Substitutions in an antibody Fv modelled against a Kazal-like domain

The target was a Kazal-like domain-containing protein from Atherinomorphae, possibly a single domain of it: MKTCTHGAMCVVKNDKPVCECTEACTLISDPVCGSDGQSYRSPCEMRAMGCTLQKDIRIQHKGPCGESKHCRTHIKVKGHA

The starting antibody Fv, numbered sequentially along each chain, was: VH: EVQLQQSGPVLVKPGASVKISCKASGYDFEVLAMHWVRQSNGKSLEWIGRIRPSSGDTSYKHNFKDKASLTVDKSSSTAYMELHSLTSEDSAVYYCARPFYQYWGQGTTLTVSS VL: QAVVTQESALTTSPGETVTLTCRSSTGALTTGVFVNWVQEKPDHLFTGLIAGTTFRLPGVPARFSGSLIGDKAALTITGAQTEDEAIYFCALTTEKYSVFGGGTKLTVL

Folding the sequences together gives this model.
């Protein structure tokens, strides 16, 4: 079994598993805020970016960074950057 | 810390072939494609092709399909571009670049002169 | 193959906001395409700015941002500085190929 790092995709080429960074994503609007503080248009694009940068980037929350900033009377909504 | 170090400038006569190297360091060479680009006197950039070191898979712009041959040596983390049947129109600076064009080699000047 | 069109030249002033655009002959920038923005300064100094249409690469000043405006990709410099005078290329990259625009010469006076 081939384990890939930094979000590289395991694909089979010439009957061998190899790890590759994707350079293409289907354009689906599914915004996420990454653990690096940047907004991505989709989880696929975040994975491609992390792979290419050789960094582990996790989804911090759904939606663009900064979308979850709310104040309530007795509950703080966490701001995201 | 990512570095792409290219071979030095080359002066050749028309009809010759040349092999340009691009040694990569500071990242996992096998998981990322390597792109090759040239810049001519008109200052435009022209994509030549790319190779995936993981499999040797290549893709070329149509007009470079018979001009360029891309290879890698995974053990040395080095990508190569061989250019064939050179003419003065091939005189340019040739670059290797990582995906997203984040990091570029320093360029290799190719002069094809009678 | 797609043809990528950019403005040939734009002029701005320090402190102003300027937007460079990038359009593909194939129309919408939708299927399997990443848009990258690259800066060229004198003596062939190439630096990546934006990847994946909107992602600012590490180390790039916050005044640079990427977006989609209609059917075009855009590079916006908010608060241009004199050192931003350069040639800016966009590139469209798919799994099989990449295509550069002709570049935009930005003058900052």
């Amino acid at each position: 079994m081939k384990t890939c790092t930094h979000g590289a995709m395991c694909v089979v080429k010439n009957d061998k598993p190899v790890c590759e960074c994707t350079e293409a994503c289907t354009l689906i609007s599914d915004p996420v805020c990454g653990s690096d503080g940047q907004s991505y248009r989709s989880p696929c694009e975040m994975r491609a970016m992390g792979c290419t940068l050789q960094k582990d980037i996790r989804i911090q929350h759904k939606g663009p960074c900064g979308e979850s900033k709310h104040c309530r009377t007795h509950i703080k909504v966490k701001g995201h950057a | 810390e990512v570095q792409l170090q290219q071979s030095g400038p080359v002066l050749v006569k028309p009809g010759a072939s040349v092999k340009i190297s691009c040694k990569a360091s500071g990242y996992d060479f096998e998981v990322l494609a390597m792109h090759w680009v040239r810049q001519s006197n008109g200052k435009s950039l022209e994509w030549i092709g790319r190779i995936r070191p993981s499999s040797g898979d290549t893709s070329y712009k149509h007009n470079f399909k018979d001009k360029a041959s891309l290879t890698v040596d995974k053990s040395s983390s080095t990508a190569y571009m061989e250019l064939h049947s050179l003419t003065s129109e091939d005189s340019a600076v040739y670059y290797c670049a990582r995906p997203f064009y984040q990091y570029w080699g320093q360029g290799t000047t190719l002069t094809v002169s009678s | 193959q797609a043809v990528v069109t950019q403005e040939s030249a734009l002029t701005t002033s320090p402190g102003e906001t300027v937007t460079l655009t990038c359009r593909s002959s194939t129309g919408a920038l939708t299927t399997g395409v990443f848009v990258n923005w690259v800066q060229e300064k004198p003596d062939h100094l190439f630096t990546g700015l934006i990847a994946g249409t909107t992602f600012r690469l590490p180390g790039v000043p916050a005044r640079f941002s990427g977006s989609l405006i209609g059917d075009k990709a855009a590079l916006t410099i908010t608060g241009a500085q004199t050192e931003d005078e350069a040639i800016y290329f966009c590139a469209l990259t798919t799994e099989k190929y990449s295509v550069f625009g002709g570049g935009t010469k930005l003058t900052v006076l």

The site comprised a strand and loop of the target running from Val18 to Leu27, a helical face bearing Glu45, Ala48, Met49, Thr52 and Leu53, and neighbours including Lys13, Arg41 and Gln54. The heavy chain lay mainly against Val18 to Glu23 and the end of the helix, while the light chain covered the rest of the loop and helical face. All structures and binding effects described here were computed, not measured. Each step modified the current lead, and its substitutions were carried forward only if predicted binding improved.

In the first step, light-chain glycine 32 to leucine had no predicted effect on binding. The glycine, in CDR-L1, had only grazed target Cys25, whereas leucine rested against Thr26. A nonpolar contact with this loop was apparently not enough to matter.

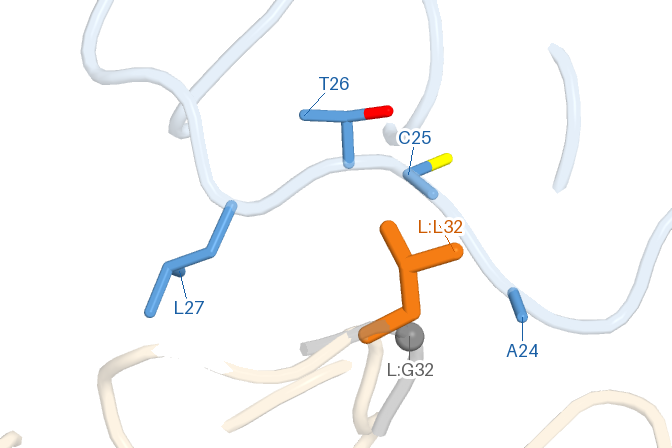
Light-chain glycine 32 to leucine beside target Ala24 to Leu27, with the old residue in gray, the new in orange and the target in blue. Only one of the repeated predictions is pictured each time, with dashes for its possible hydrogen bonds; the discussion ignores those that don't recur across predictions.

Heavy-chain histidine 35 to proline, with light-chain leucine 29 to isoleucine and alanine 51 to threonine, was predicted to be detrimental relative to the current lead. Light-chain position 29 stayed clear of the target, and position 51 still met target Met49. Proline could not replace the histidine's hydrogen bond to target Glu23, a plausible but unisolated cause.

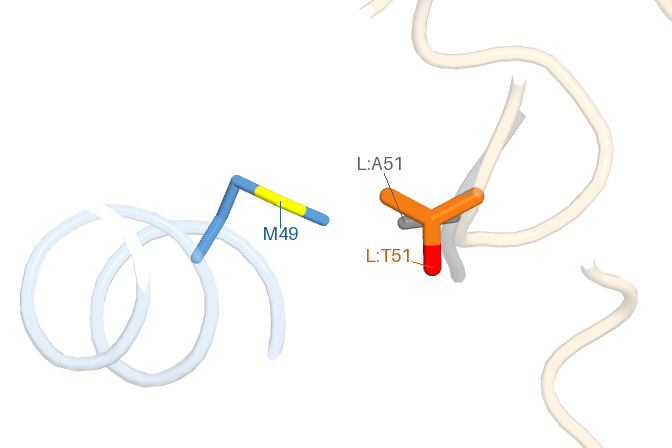
Light-chain alanine 51 to threonine beside target Met49.

Tested in silico, heavy-chain serine 54 to glutamate looked neutral. This CDR-H2 residue exchanged a hydrogen bond to target Glu20 for one to the Cys19 backbone and a salt bridge with Lys2. The gains may merely have offset the loss.

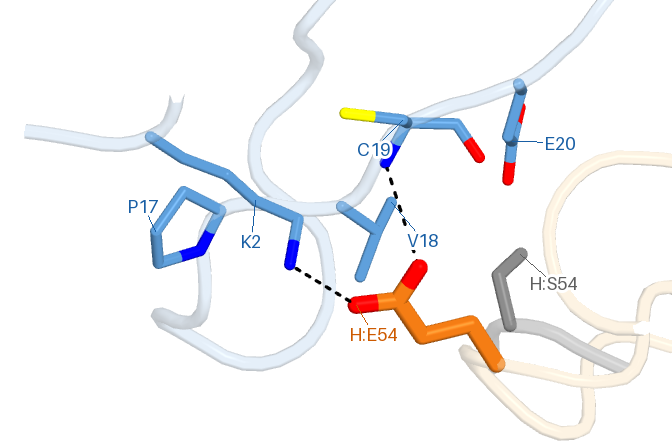
Heavy-chain serine 54 to glutamate with target Lys2 and Pro17 to Glu20.

Following heavy-chain proline 99 to isoleucine, the Fv was predicted to bind about as strongly as before. Isoleucine, in CDR-H3, kept the contact with target Glu23 and reached Thr52, but heavy-chain Leu32 lost Thr52, suggesting that contacts had simply been redistributed.

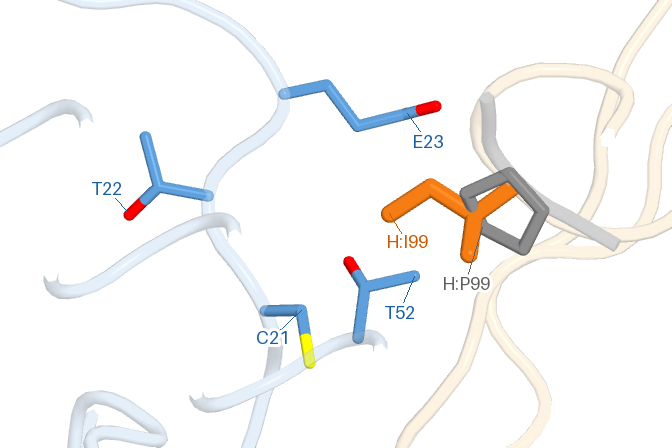
Heavy-chain proline 99 to isoleucine with target Cys21 to Glu23 and Thr52.

With heavy-chain proline 99 to methionine, heavy-chain phenylalanine 100 to methionine and light-chain threonine 31 to glutamate, the complex was expected to be more stable, and this became the current lead. Heavy-chain Met99 added target Cys21 to the Glu23 contact, while Met100 exchanged Ala48 for Glu23 and retained Met49 and Thr52. Light-chain Glu31 newly reached target Thr26. Flexible methionines may have fitted well between loop and helix, although no substitution could be credited individually.

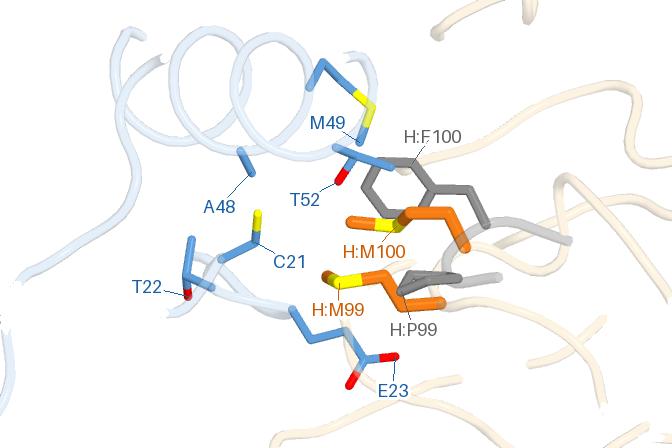
Heavy-chain proline 99 and phenylalanine 100 to methionine with target Cys21 to Glu23, Ala48, Met49 and Thr52.

For light-chain glycine 32 to arginine, the prediction was improved binding, and the substitution was retained. Arginine lay along target Ala24, Cys25 and Thr26 and hydrogen-bonded to the Ala24 backbone. The glycine's backbone bond to target Cys25 passed to light-chain Val33, which also met Leu27. Since leucine had been neutral in an earlier background, the benefit probably reflected arginine's reach and hydrogen-bond donors more than bulk.

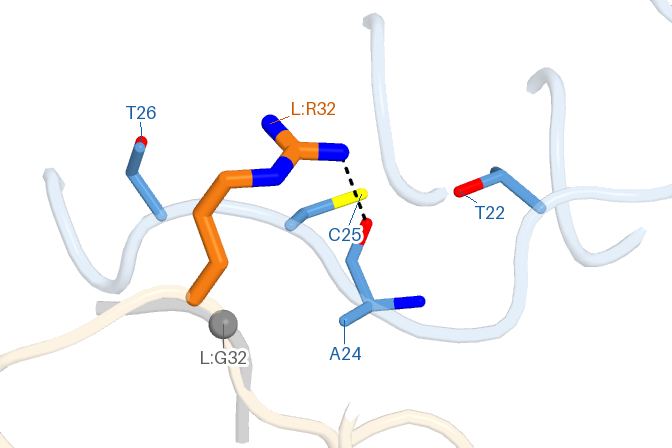
Light-chain glycine 32 to arginine with target Thr22 and Ala24 to Thr26.

Heavy-chain leucine 32 to serine and arginine 52 to leucine together had a negligible computed effect. Serine gave up target Cys21 and Thr52, and leucine lost salt bridges to Glu20 and Glu23 and a bond to the Cys21 backbone. New CDR-H1 contacts with target Gln54 and Ala8, or relief of the arginine's repulsion from Lys13, may have compensated.

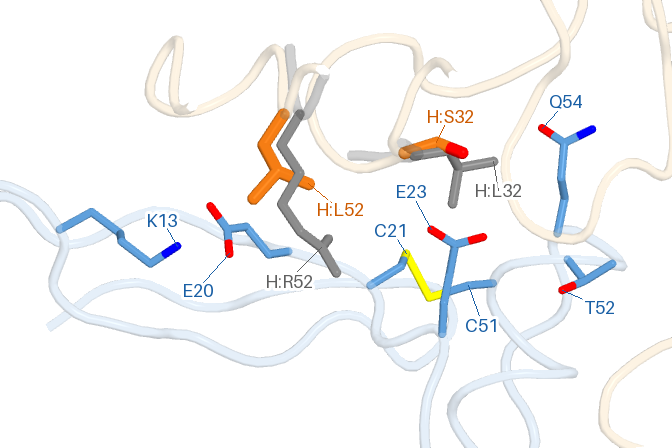
Heavy-chain leucine 32 to serine and arginine 52 to leucine with target residues including Lys13, Glu20, Cys21, Glu23 and Thr52.

Heavy-chain aspartate 28 to glutamine, paired with light-chain glycine 52 to leucine, was judged likely to impair binding. Glutamine added hydrogen bonds to target Thr5 and Gln54, and leucine pressed against Glu45 and Met49, which glycine had scarcely reached. However, light-chain Arg32 lost target Ala24, and heavy-chain Ser55 lost its bond to Glu20. Extra bulk against the helix may have displaced these contacts.

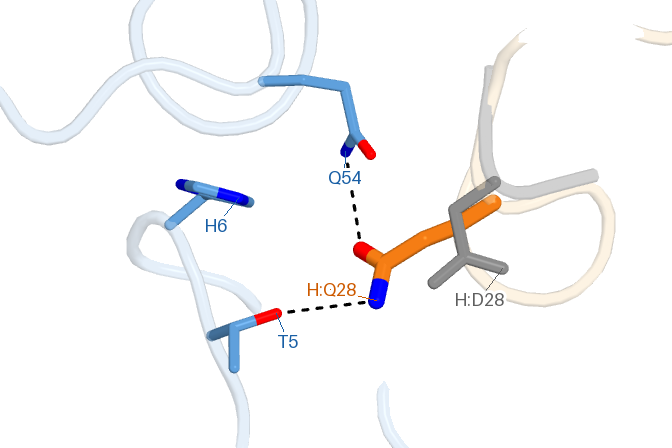
Heavy-chain aspartate 28 to glutamine with target Thr5, His6 and Gln54.

In the model, heavy-chain glutamate 30 to leucine with valine 31 to proline appeared to strengthen binding, giving a new current lead. Position 30 remained marginal to target Cys19. Proline kept the backbone hydrogen bond to target Cys21 but shed valine's contacts with Cys19 and Glu20, while heavy-chain Leu32 gained Gln54. The contacts hardly explained the gain; a stiffer CDR-H1 or removal of a negative charge may have contributed.

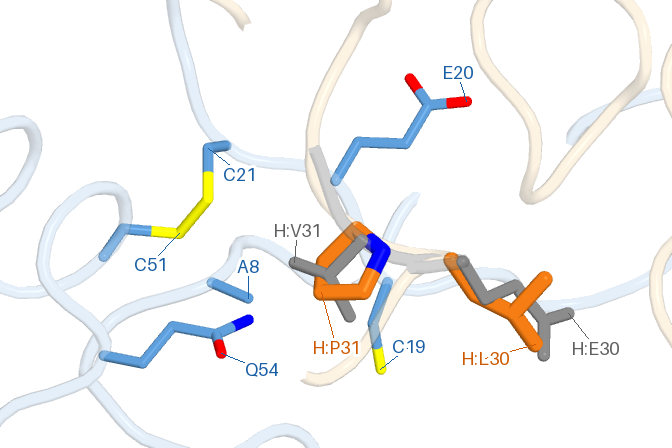
Heavy-chain glutamate 30 to leucine and valine 31 to proline with target residues including Cys19 to Cys21 and Gln54.

After heavy-chain tyrosine 27 to phenylalanine, predicted binding was weaker. Tyrosine had rested against target Gln54, whereas phenylalanine scarcely reached it. Heavy-chain Leu32 also lost Gln54, Arg52 its salt bridge to target Glu23, and Arg98 its bond to the target Thr52 backbone. As only a hydroxyl had been removed, that group probably helped to position the surrounding residues.

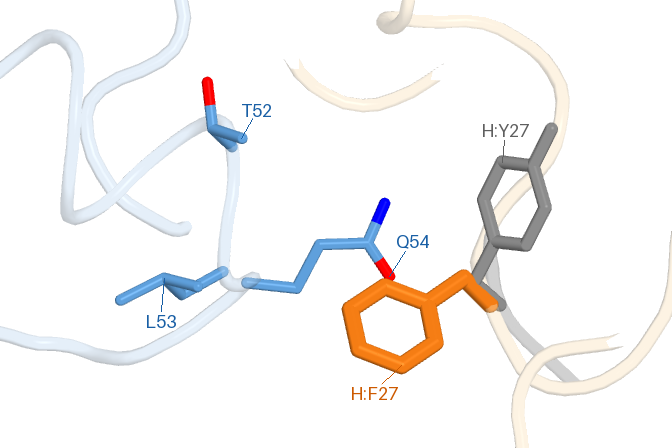
Heavy-chain tyrosine 27 to phenylalanine with target Thr52 to Gln54.

On acquiring light-chain threonine 54 to aspartate, the complex was expected to remain about as stable. Aspartate kept the contact with target Arg41 but brought its charge near Glu45, so attraction and repulsion may have cancelled.

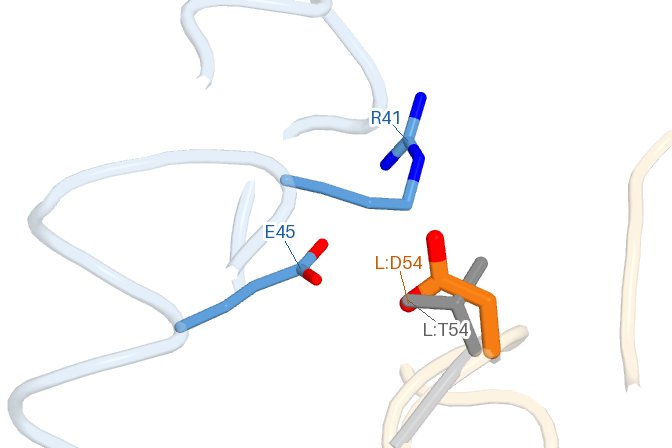
Light-chain threonine 54 to aspartate with target Arg41 and Glu45.

The result for light-chain glycine 52 to alanine was that computed binding held steady. The added methyl group met target Met49 while light-chain Phe34 lost it, apparently an even exchange.

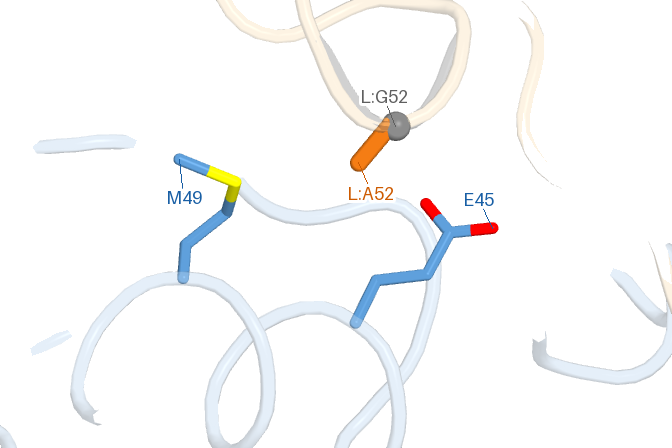
Light-chain glycine 52 to alanine with target Glu45 and Met49.

Heavy-chain leucine 30 to methionine and arginine 50 to proline, with light-chain phenylalanine 34 to tryptophan, had an unfavourable predicted effect. Both heavy-chain positions had been peripheral, though proline could have distorted the strand at position 50. Tryptophan gained a hydrogen bond to target Glu45, but both it and light-chain Arg32 lost target Ala24. The larger ring may have fitted poorly between loop and helix.

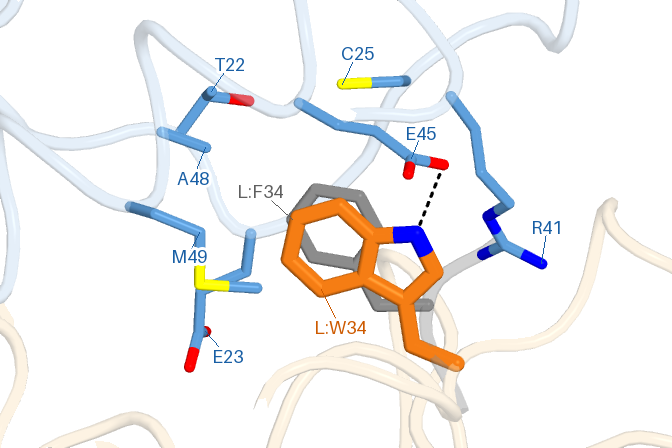
Light-chain phenylalanine 34 to tryptophan with target residues including Glu23, Cys25, Glu45, Ala48 and Met49.

Heavy-chain serine 55 to lysine with light-chain phenylalanine 55 to tryptophan was predicted to be highly detrimental. Lysine abandoned the hydrogen bond to target Glu20, bonding instead to the backbone of the like-charged Lys13. Tryptophan kept target Tyr40 and Met49 but exchanged Gln38 and Leu53 for Glu45. Heavy-chain His35 also lost its bond to target Glu23, suggesting that one or both larger residues had shifted the interface.

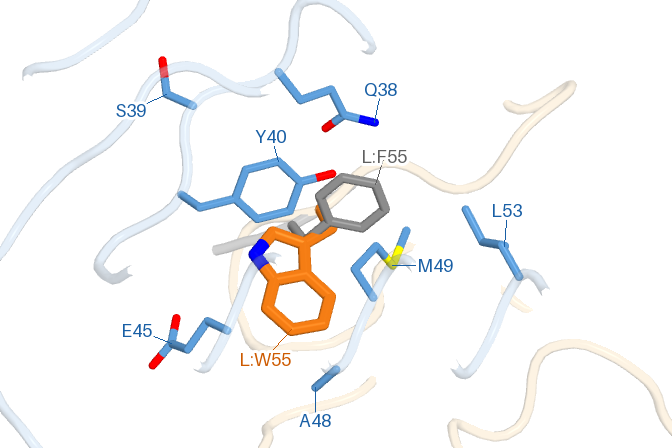
Light-chain phenylalanine 55 to tryptophan with target residues including Gln38, Tyr40, Glu45, Met49 and Leu53.

When modelled, heavy-chain proline 31 to asparagine and aspartate 57 to asparagine, with light-chain threonine 53 to isoleucine, looked like a setback. The backbone bond to target Cys21 and the salt bridge to Lys13 both disappeared. Isoleucine settled against target Leu27 and Arg41, apparently without repaying those polar losses.

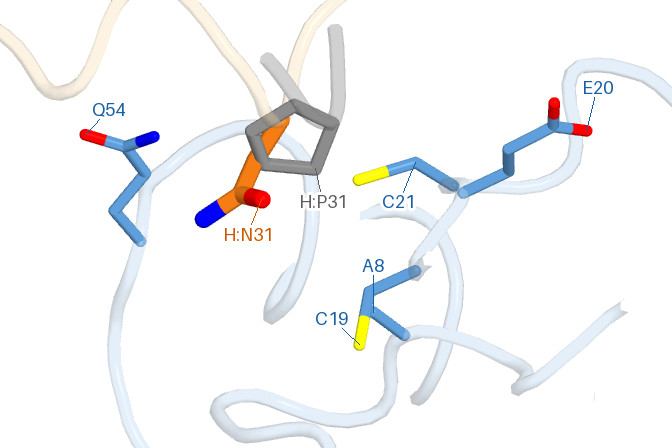
Heavy-chain proline 31 to asparagine with target Ala8, Cys19 to Cys21 and Gln54.

Following heavy-chain tyrosine 27 to isoleucine and leucine 30 to phenylalanine, the Fv was predicted to bind more weakly. Position 30 still only brushed target Cys19, while Ile27 and its heavy-chain neighbours Asp28 and Leu32 lost Gln54. This echoed the earlier replacement of the tyrosine and pointed to position 27 as the likelier cause.

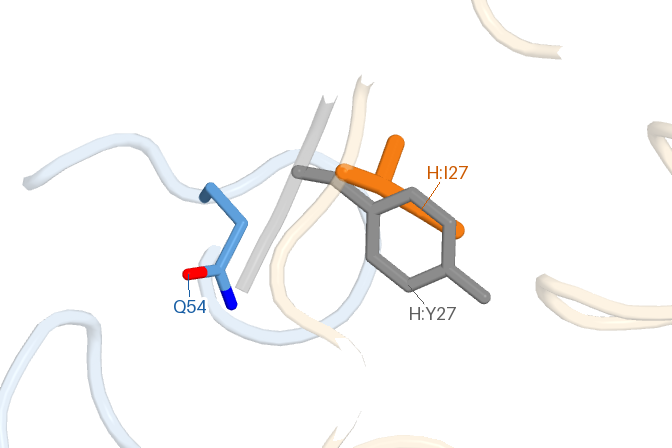
Heavy-chain tyrosine 27 to isoleucine beside target Gln54.

With heavy-chain leucine 32 to asparagine, the modelled complex was about as stable as before. Leucine's contacts with target Cys21, Thr52 and Gln54 faded, while heavy-chain Asp28 gained a hydrogen bond to target His6. As with serine here, CDR-H1 seemed able to find alternative contacts.

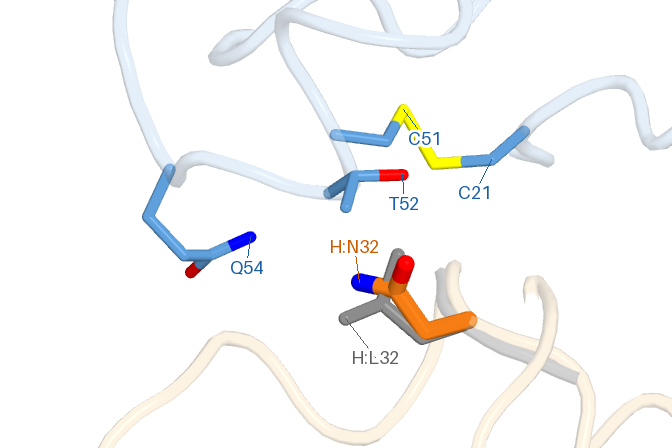
Heavy-chain leucine 32 to asparagine with target Cys21, Cys51, Thr52 and Gln54.

For light-chain phenylalanine 34 to tyrosine, glycine 52 to lysine and proline 58 to asparagine, the prediction was a large deterioration in binding. Tyrosine hydrogen-bonded to target Glu45 and lysine formed a salt bridge with it, but the ring lost Glu23 to Cys25, Ala48 and Met49. Asparagine left target Leu53 for Lys55, and the bonds from light-chain Arg32 and heavy-chain His35 were lost. Engaging Glu45 seemingly could not offset so much disruption.

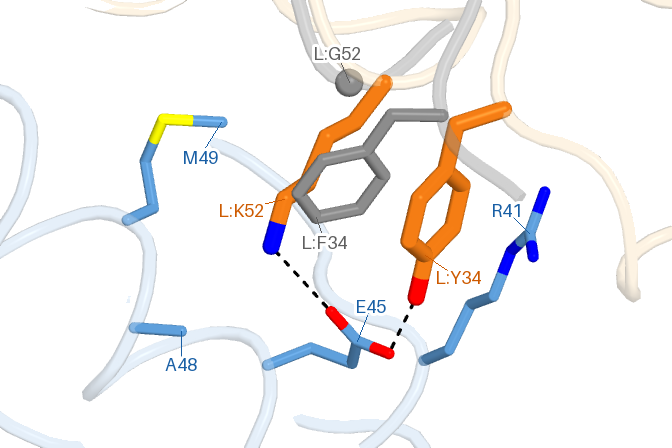
Light-chain phenylalanine 34 to tyrosine and glycine 52 to lysine with target Arg41, Glu45, Ala48 and Met49, the old binder superposed on the new pose.

The best design carried heavy-chain Leu30, Pro31, Met99 and Met100 and light-chain Glu31 and Arg32. It had a confidently modelled interface and was predicted to bind far better than the starting Fv: VH: EVQLQQSGPVLVKPGASVKISCKASGYDFLPLAMHWVRQSNGKSLEWIGRIRPSSGDTSYKHNFKDKASLTVDKSSSTAYMELHSLTSEDSAVYYCARMMYQYWGQGTTLTVSS VL: QAVVTQESALTTSPGETVTLTCRSSTGALTERVFVNWVQEKPDHLFTGLIAGTTFRLPGVPARFSGSLIGDKAALTITGAQTEDEAIYFCALTTEKYSVFGGGTKLTVL

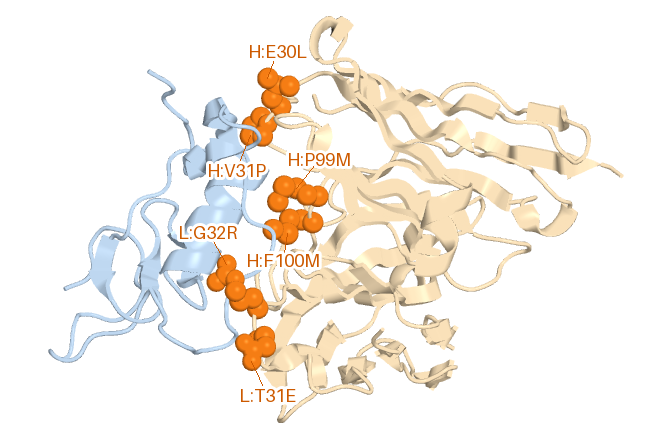
The whole final complex, with the target in pale blue, the binder in pale orange and side chains differing from the start as orange spheres.

Overall, the predictions favoured hydrogen bonding along the target's Cys21 to Cys25 loop. The clearest support was for a long donor, arginine, at light-chain position 32, accompanied by backbone bonds from heavy-chain position 31 and light-chain Val33 and by heavy-chain His35 facing target Glu23. Beside target Gln54, they preferred tyrosine at heavy-chain position 27 to either nonpolar replacement. On the evidence of combined substitutions, the helical face suited flexible methionines at heavy-chain positions 99 and 100, phenylalanines at light-chain positions 34 and 55, and a small residue at light-chain position 52, while target Glu20 and Lys13 suited heavy-chain Ser55 and Asp57. Heavy-chain positions 32 and 54 and light-chain position 54 tolerated change. The models argued against enlarging the light-chain aromatics or pursuing target Glu45 at the expense of the loop contacts.